Side-chain replacements in a nanobody designed against a bacterial transcriptional regulator

The target, a bacterial transcriptional regulator: MNGPTPRNTAAPASREDWHPADIVAALRKAGWSLRRLSVHNNQYPNSFAKALARPWPKAERLIAEAIGIPPEEIWPTRHAKRLERIARRDQRAAEGRASRPRRRSANPSPTA

The starting nanobody, numbered sequentially along its chain: QVQLVESGGALVQPGGSLRLSCAASGFTDPPKATRWYRQAPGKEREWVAGMGLPPDATSYEDSVKGRFTISRDDARNTVYLQMNSLKPEDTAVYYCNVRSDGDYWGQGTQVTVSS

Predicted starting complex, target first:
């Protein structure tokens, strides 16, 4: 009946970000290094190594692109936290609009 | 303007093969990393395979390793997904994706694996 087991069989609530060593290894297997990728993108050679320690969306996308794996597969926790922050910001904006007088809108927001 | 068009989806018996195509147009710069995703009914879209930047490393989700192969034809600006030994759980809409200065998706192509 069911297809392949979803991510929730081993870690039902969450997935962990890849260990930095695994990211470095994947880059090297792809023919890259963090230093070479940094320079390729007009950064100092040690710049993208910082993305291993701290969130940096642009560097994450570029590292993931070099490997050919989506950044949300490499950093699922960073991705989930970003989605949560966006959702909270959108909810607060919607609540702010609802709490003050406003004209009826003929053009509701597009659905996702 | 950038467009991605998937094709090649079909109904096929278990054990069969299909080759999907992702034709890209509107890109003016060097080859972009290209990824394949799939979405089965009632499930989240999941990453399947990817081709990175030159020298074109390939990566695969565990359940398709050894069965699927991603490749590129630069002359046609087309990325392929060769799918062998297809199983019913491979049934899904398959999408190609390029993430660059924007996040570009095709319309998808239906693959159905049924006896």
């Amino acid at each position: 009946m069911n297809g392949p087991t979803p991510r929730n069989t081993a870690a039902p609530a969450s997935r962990e970000d890849w260990h930095p060593a695994d990211i470095v290894a994947a880059l090297r297997k792809a023919g890259w290094s963090l230093r070479r990728l940094s320079v390729h993108n007009n950064q100092y050679p040690n710049s993208f190594a910082k993305a291993l320690a701290r969130p940096w969306p642009k560097a994450e996308r570029l590292i993931a692109e070099a490997i050919g794996i989506p950044p949300e597969e490499i950093w699922p926790t960073r991705h989930a936290k970003r989605l949560e922050r966006i959702a909270r910001r959108d909810q607060r904006a919607a609540e702010g609009r609802a709490s003050r007088p406003r004209r009826r809108s003929a053009n509701p927001s597009p659905t996702a | 303007q950038v467009q991605l068009v998937e094709s090649g989806g079909a109904l096929v018996q278990p054990g069969g093969s299909l080759r999907l195509s992702c034709a890209a147009s509107g890109f003016t710069d060097p080859p972009k990393a290209t990824r394949w995703y799939r979405q089965a009914p009632g499930k989240e879209r999941e990453w399947v395979a990817g081709m990175g930047l030159p020298p074109d490393a390939t990566s695969y989700e565990d359940s398709v390793k050894g069965r699927f192969t991603i490749s590129r034809d630069d002359a046609r600006n087309t990325v392929y997904l060769q799918m062998n030994s297809l199983k019913p759980e491979d049934t899904a809409v398959y999408y190609c994706n390029v993430r660059s200065d924007g996040d570009y998706w095709g319309q998808g192509t239906q693959v159905t694996v049924s006896s």

Every structure and outcome here is computed, with each replacement judged from a predicted interface and nothing measured.

What does L53W, in the binder's CDR2, do to the design? The mutant is a far poorer predicted binder, with no reliable docked position. In the parent sequence, Leu53 rests against the target's Trp32, Glu65 and Ala66, and its main chain hydrogen-bonds to that of Glu65. Tryptophan's large, rigid ring may not fit so close to the target's helix.

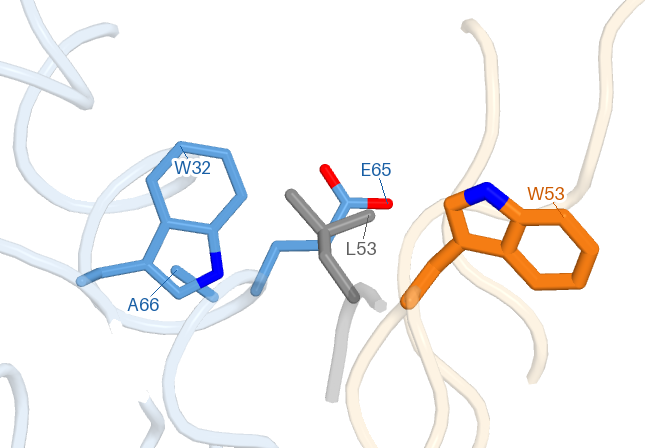
L53W laid onto the parent's pose near target Trp32, Glu65 and Ala66, with the old side chain gray, the new one orange and target residues blue. Throughout, dashed lines are the polar contacts of just the one model drawn; a bond that most other predictions lack is treated as absent in the text.

How about P55S, further along the same loop? Predicted binding is much poorer, and the complex cannot be modelled with confidence. The binder's Pro55 lies against Gly31 in a target loop. Serine is more polar and more flexible, so it may weaken that packing or loosen this version of CDR2.

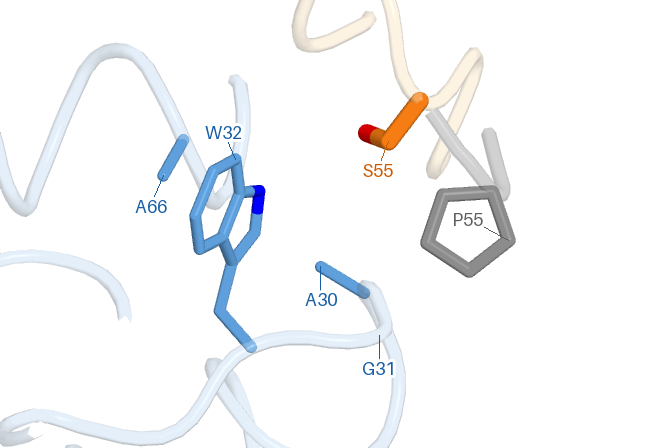
P55S with target Ala30, Gly31, Trp32 and Ala66.

What if both neighboring prolines change, in P54S/P55A? This too is a far poorer predicted binder, without a dependable pose. Alongside the Pro55 contact, the parent sequence has a hydrogen bond from the backbone of Pro54 to the target's Trp32. Serine could make that bond too, so a change in loop shape is a plausible cause, but the replacements cannot be judged separately.

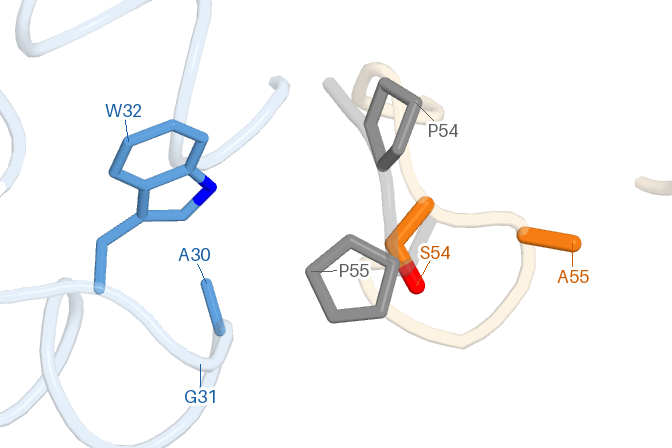
P54S/P55A laid onto the parent's pose beside target Ala30, Gly31 and Trp32.

How does A33M/R99L, spanning CDR1 and CDR3, fare? It is a much poorer predicted binder and finds no convincing placement. The binder's Ala33 sits against the target's Glu65, while Arg99 forms a salt bridge with the target's Glu72. Methionine adds bulk and leucine removes a charge, and either could be responsible.

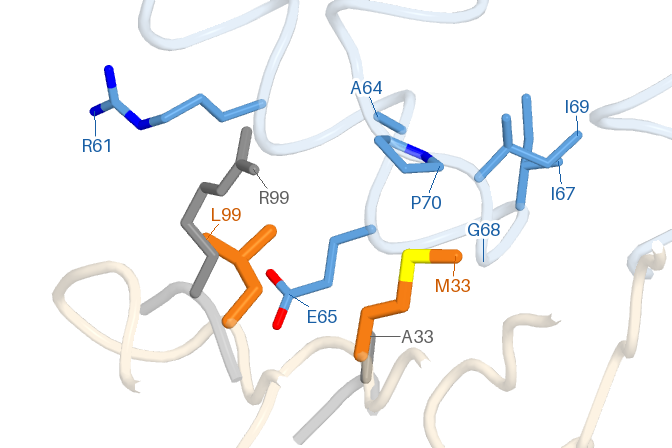
A33M/R99L laid onto the parent's pose, with target residues including Arg61, Glu65 and Pro70.

And G52A/P55W, both in CDR2? Again the prediction is far poorer, and the docking is uncertain. The binder's Gly52 skims the target from Glu65 to Gly68, where a helix gives way to a loop. Alanine adds a methyl group there while tryptophan puts a large ring in place of Pro55, and we cannot tell which matters more.

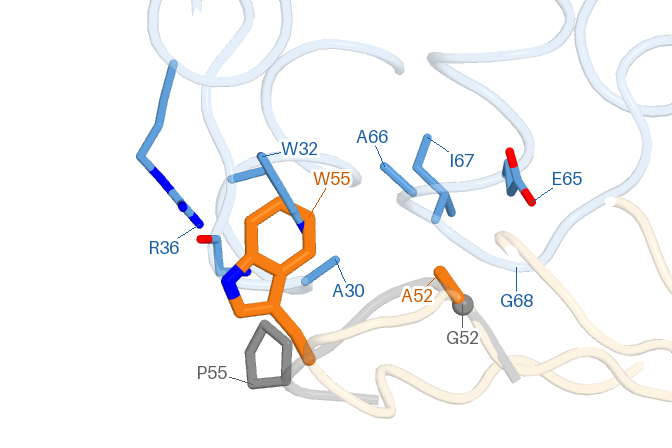
G52A/P55W laid onto the parent's pose near target Gly31, Trp32 and Glu65 to Gly68.

What follows from S59N, at the far end of CDR2? The mutant is a better predicted binder and becomes the parent sequence. Like serine, Asn59 hydrogen-bonds to the backbone of the target's Ile67 and leans on Ile69. Since the partners are unchanged, the contacts do not explain the gain, though the longer amide side chain may reach that backbone more comfortably.

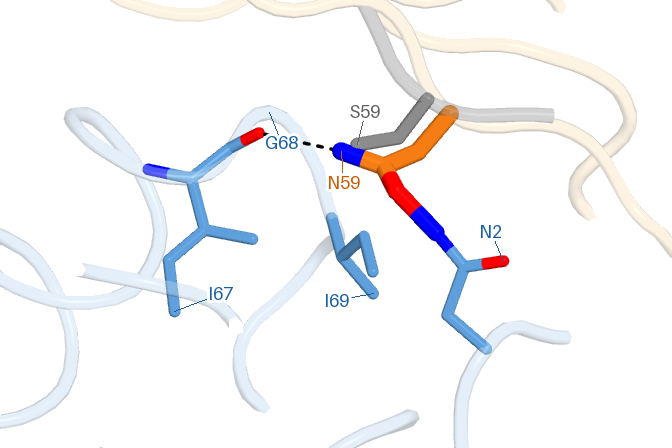
S59N with target Ile67, Gly68 and Ile69.

What would you expect of R35Y in CDR1? It makes a far better predicted binder and is carried forward with Asn59. Where Arg35 touched only the target's Pro70, Tyr35 lies along Gly68, Ile69 and Pro70. A flat aromatic ring probably suits this uncharged loop better than a flexible, charged chain does. The binder's framework Tyr37 also picks up a hydrogen bond to the target's Glu72, as seen in the starting design.

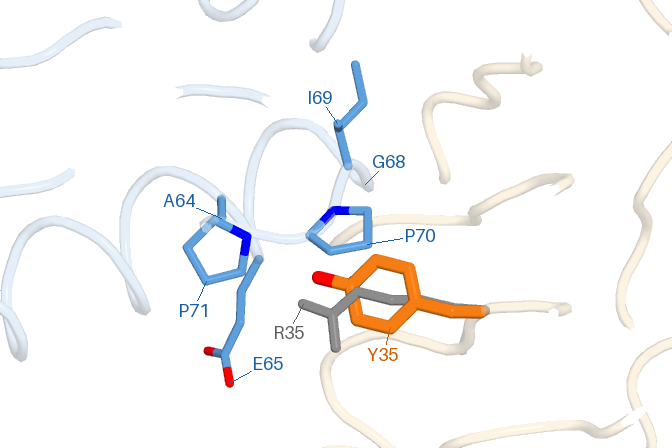
R35Y with target residues including Gly68, Ile69 and Pro70.

What does tyrosine do elsewhere in CDR1, as K32Y? Predicted binding is about the same, so lysine stays. Both side chains merely graze the target's Glu65. Opposite charges on neighboring residues need not make a useful pair, and this position seems too peripheral for the exchange to matter.

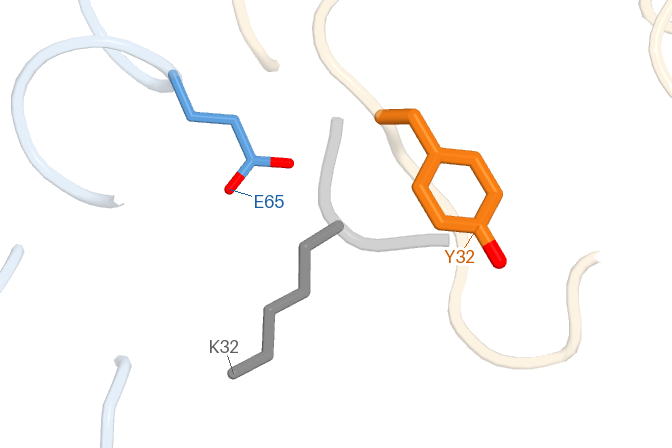
K32Y beside target Glu65.

What happens with G52E on its own? The result is a far poorer predicted binder with no trustworthy pose. In place of the glycine that skims target residues 65 to 68, glutamate brings a long, negative side chain. Crowding is a likely cause, as is repulsion from the target's Glu65 and nearby backbone oxygens.

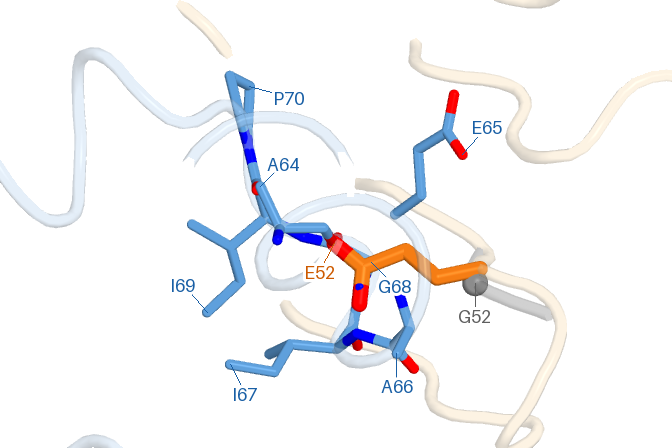
G52E laid onto the parent's pose along target Ala64 to Pro70.

Where does M51L/S100L, in CDR2 and CDR3, leave us? We get a better predicted binder, and both replacements join the parent sequence. Leu51 only brushes the target's Gly68, as methionine did. Ser100 had no consistent partner, whereas Leu100 hydrogen-bonds through its backbone to the target's Arg61, although the bond from binder Tyr37 to target Glu72 drops out. Leucine may help position the CDR3 main chain, but neither replacement is tested alone.

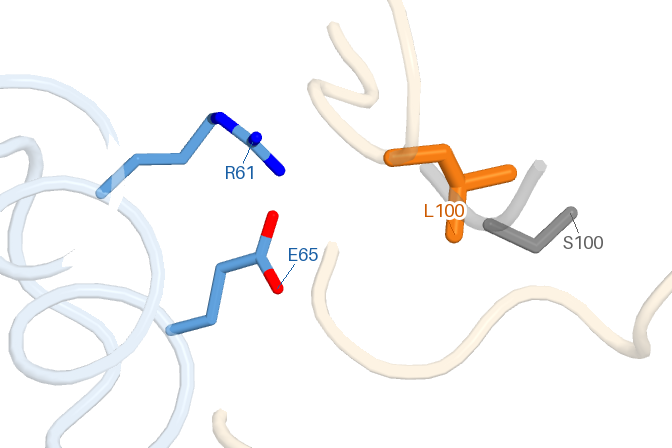
S100L with target Arg61 and Glu65.

Does it matter which positive residue sits in CDR3, as R99K asks? The mutant is an equally good predicted binder, and arginine is kept. Arg99 lies against the target's Arg61 and pairs with Glu72. Lys99 keeps the Arg61 contact and touches the target's Pro71, but forms no salt bridge. The binder's Tyr37 regains its bond to Glu72, which may compensate.

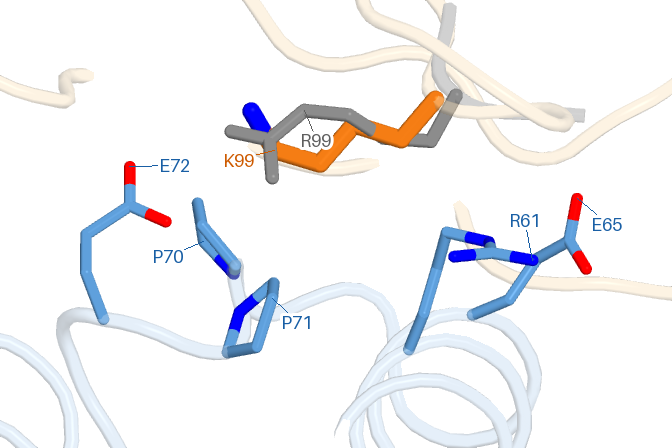
R99K with target residues including Arg61, Pro71 and Glu72.

What if L53G removes a side chain altogether? Predicted binding hardly changes, and the parent sequence stands. Gly53 gives up leucine's packing on the target's Trp32, Glu65 and Ala66 but keeps the main-chain hydrogen bond to Glu65, and the binder's Lys32 now settles against Glu65. Leucine's side chain apparently contributes less than its contacts suggest.

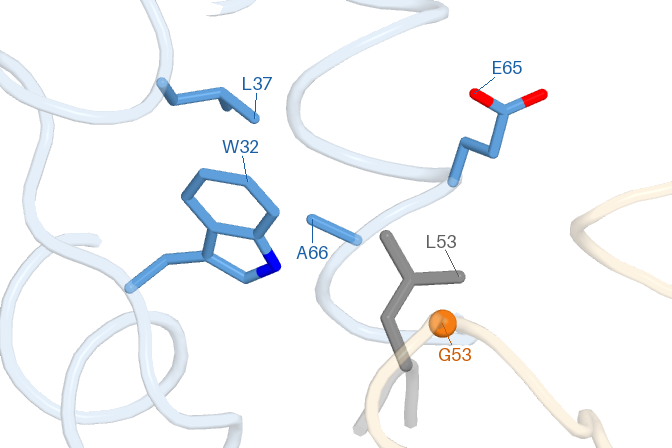
L53G near target Trp32, Leu37, Glu65 and Ala66.

How does the CDR2 pair P54M/N59Y perform? It is a much poorer predicted binder. Met54 loses proline's backbone hydrogen bond to the target's Trp32 and makes only glancing contact with it and Ala30. Tyr59 rests on the target's Ile67 and Ile69 but lacks asparagine's bond to the Ile67 backbone. Polar anchors vanish at both positions, so the blame cannot be assigned to one.

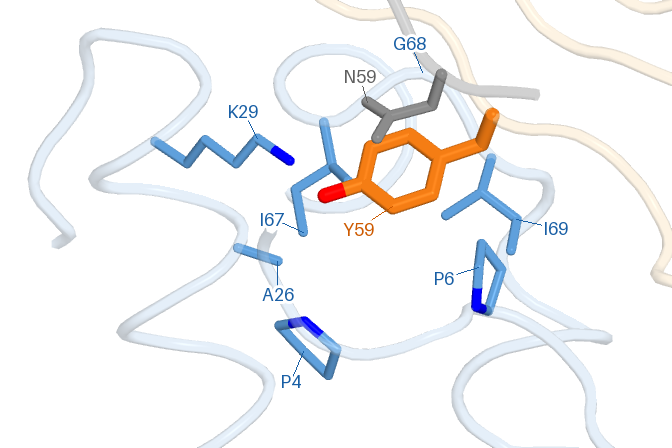
N59Y with target residues including Ile67, Gly68 and Ile69.

What about a polar side chain at position 53, with L53Q? As a predicted binder it is level with the parent sequence, which keeps leucine. Gln53 still touches the target's Trp32 and Ala66 and holds the main-chain bond to Glu65. The binder's Pro55 also reaches Trp32, and its Tyr37 bonds to Glu72. Position 53 does not seem to require a hydrophobic residue.

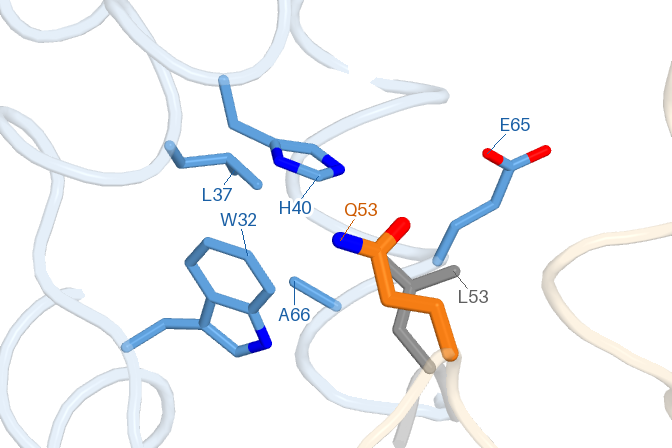
L53Q with target residues including Trp32, Glu65 and Ala66.

What comes of combining G52S/R99Y? The mutant is a comparable predicted binder and is not adopted. Ser52 presses on the target's Ala66, while Tyr99 stays against Arg61 without the Glu72 salt bridge. The binder's Leu53 loses its contacts with Trp32 and Glu65, including the main-chain bond. In exchange, its Lys32 meets the target's Leu62 and Glu65, and Tyr35 bonds to the Ile69 backbone. Gains may offset losses, and a small side chain evidently can fit at position 52 in this combination.

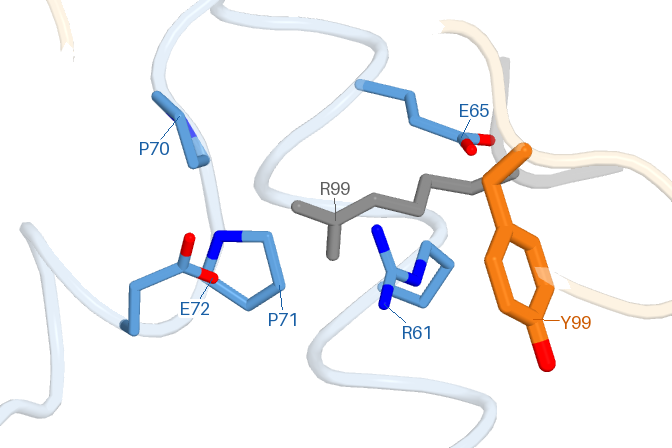
R99Y with target residues including Arg61, Pro71 and Glu72.

And when L53A leaves just a methyl group? There is no real change in predicted binding, and leucine remains. Ala53 touches the target's Glu65 and keeps the main-chain bond, letting go of Trp32 and Ala66, while the binder's Lys32 again closes on Glu65. Glycine, alanine and glutamine are all tolerated, which suggests that tryptophan's trouble in the starting design is its bulk.

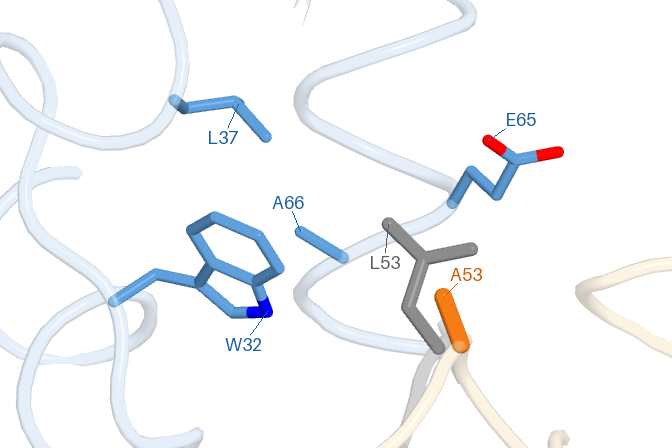
L53A near target Trp32, Leu37, Glu65 and Ala66.

How does the present parent sequence respond to P55Y? The mutant is neither a better nor a poorer predicted binder, so proline stays. Pro55 lies on the target's Ala30 and Gly31, whereas Tyr55 covers Gly31 and Trp32 and hydrogen-bonds to the target's Arg36. The binder's Lys32, Pro54 and Ala57 gain packing, but Leu53 loses its hold on Trp32 and Glu65. Proline is therefore not indispensable here. Tyrosine may make up for it in a way serine cannot, though the two are tested in different parents.

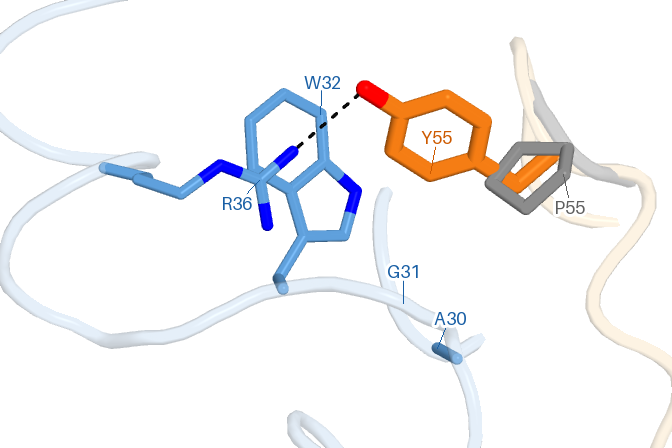
P55Y with target Ala30, Gly31, Trp32 and Arg36.

What is the effect of Y35I/L100A, in CDR1 and CDR3? Predicted binding is far poorer. Ile35 touches the target's Gly68 and Pro70 but misses Ile69, and Ala100 loses the backbone bond to Arg61. The binder's Arg99 gives up its salt bridge and, like Lys32, moves against the target's Glu65 as Leu53 stops packing there. The result fits the value of tyrosine's broad ring, but the loss at position 100 could matter as well.

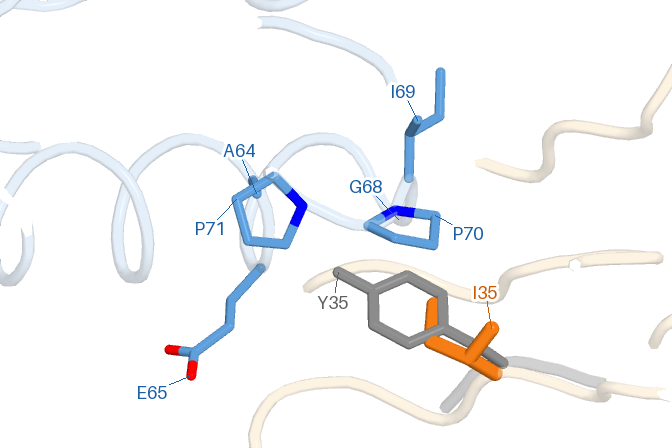
Y35I with target residues including Gly68, Ile69 and Pro70.

What does N59L, an exchange between residues of similar size, do? It gives a much poorer predicted binder. Leu59 still rests on the target's Ile69 but cannot hydrogen-bond to the Ile67 backbone, and a new bond from the binder's Tyr35 to the Ile69 backbone does not make up for it. With this replacement isolated, we can infer that position 59 depends on a polar group.

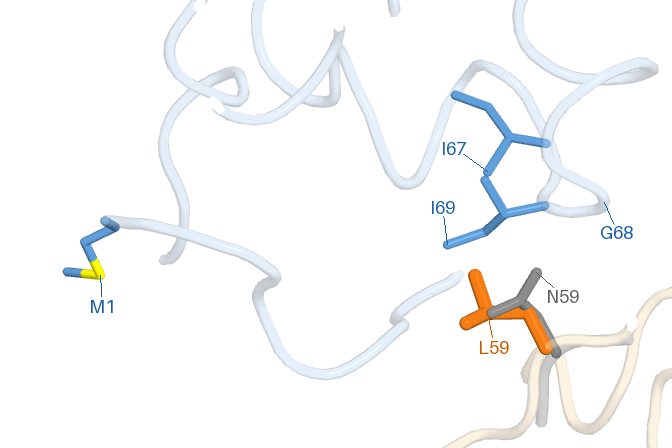
N59L with target residues including Ile67, Gly68 and Ile69.

The best design thus carries R35Y/M51L/S59N/S100L. It is a far better predicted binder than the starting nanobody, and its interface is modelled with confidence.

Its sequence is: QVQLVESGGALVQPGGSLRLSCAASGFTDPPKATYWYRQAPGKEREWVAGLGLPPDATNYEDSVKGRFTISRDDARNTVYLQMNSLKPEDTAVYYCNVRLDGDYWGQGTQVTVSS

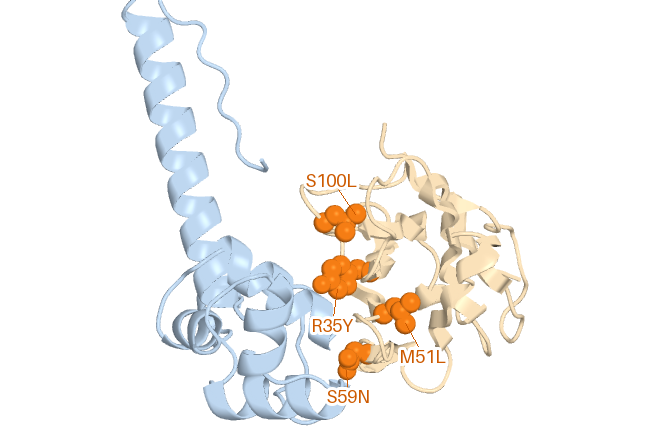
The whole final complex, with the target pale blue, the binder pale orange and the side chains that differ from the start as orange spheres.

So what does this target want from a binder? The predictions favor close coverage of its Ile67 to Pro70 stretch. Tyrosine at binder position 35 spreads over the loop, with framework Tyr37 and Trp47, never varied here, also resting on Pro70. Position 59 needs a side chain that can hydrogen-bond to the Ile67 backbone, and asparagine does better than serine. Leu51 and Leu100 are favored as a pair, with the Leu100 backbone reaching the target's Arg61. Arg99 pairs with the target's Glu72, though other contacts can apparently stand in for that bridge.

In CDR2, the predictions favor a small residue at 52 and keeping Pro54, whose backbone bonds to the target's Trp32, although that proline is only ever replaced alongside another residue. Position 53 accepts small or medium side chains, and position 55 accepts proline or tyrosine. The choices to avoid are glutamate at 52, tryptophan at 53, serine at 55 (at least in the starting design), and any side chain at 59 that gives up the hydrogen bond for packing alone.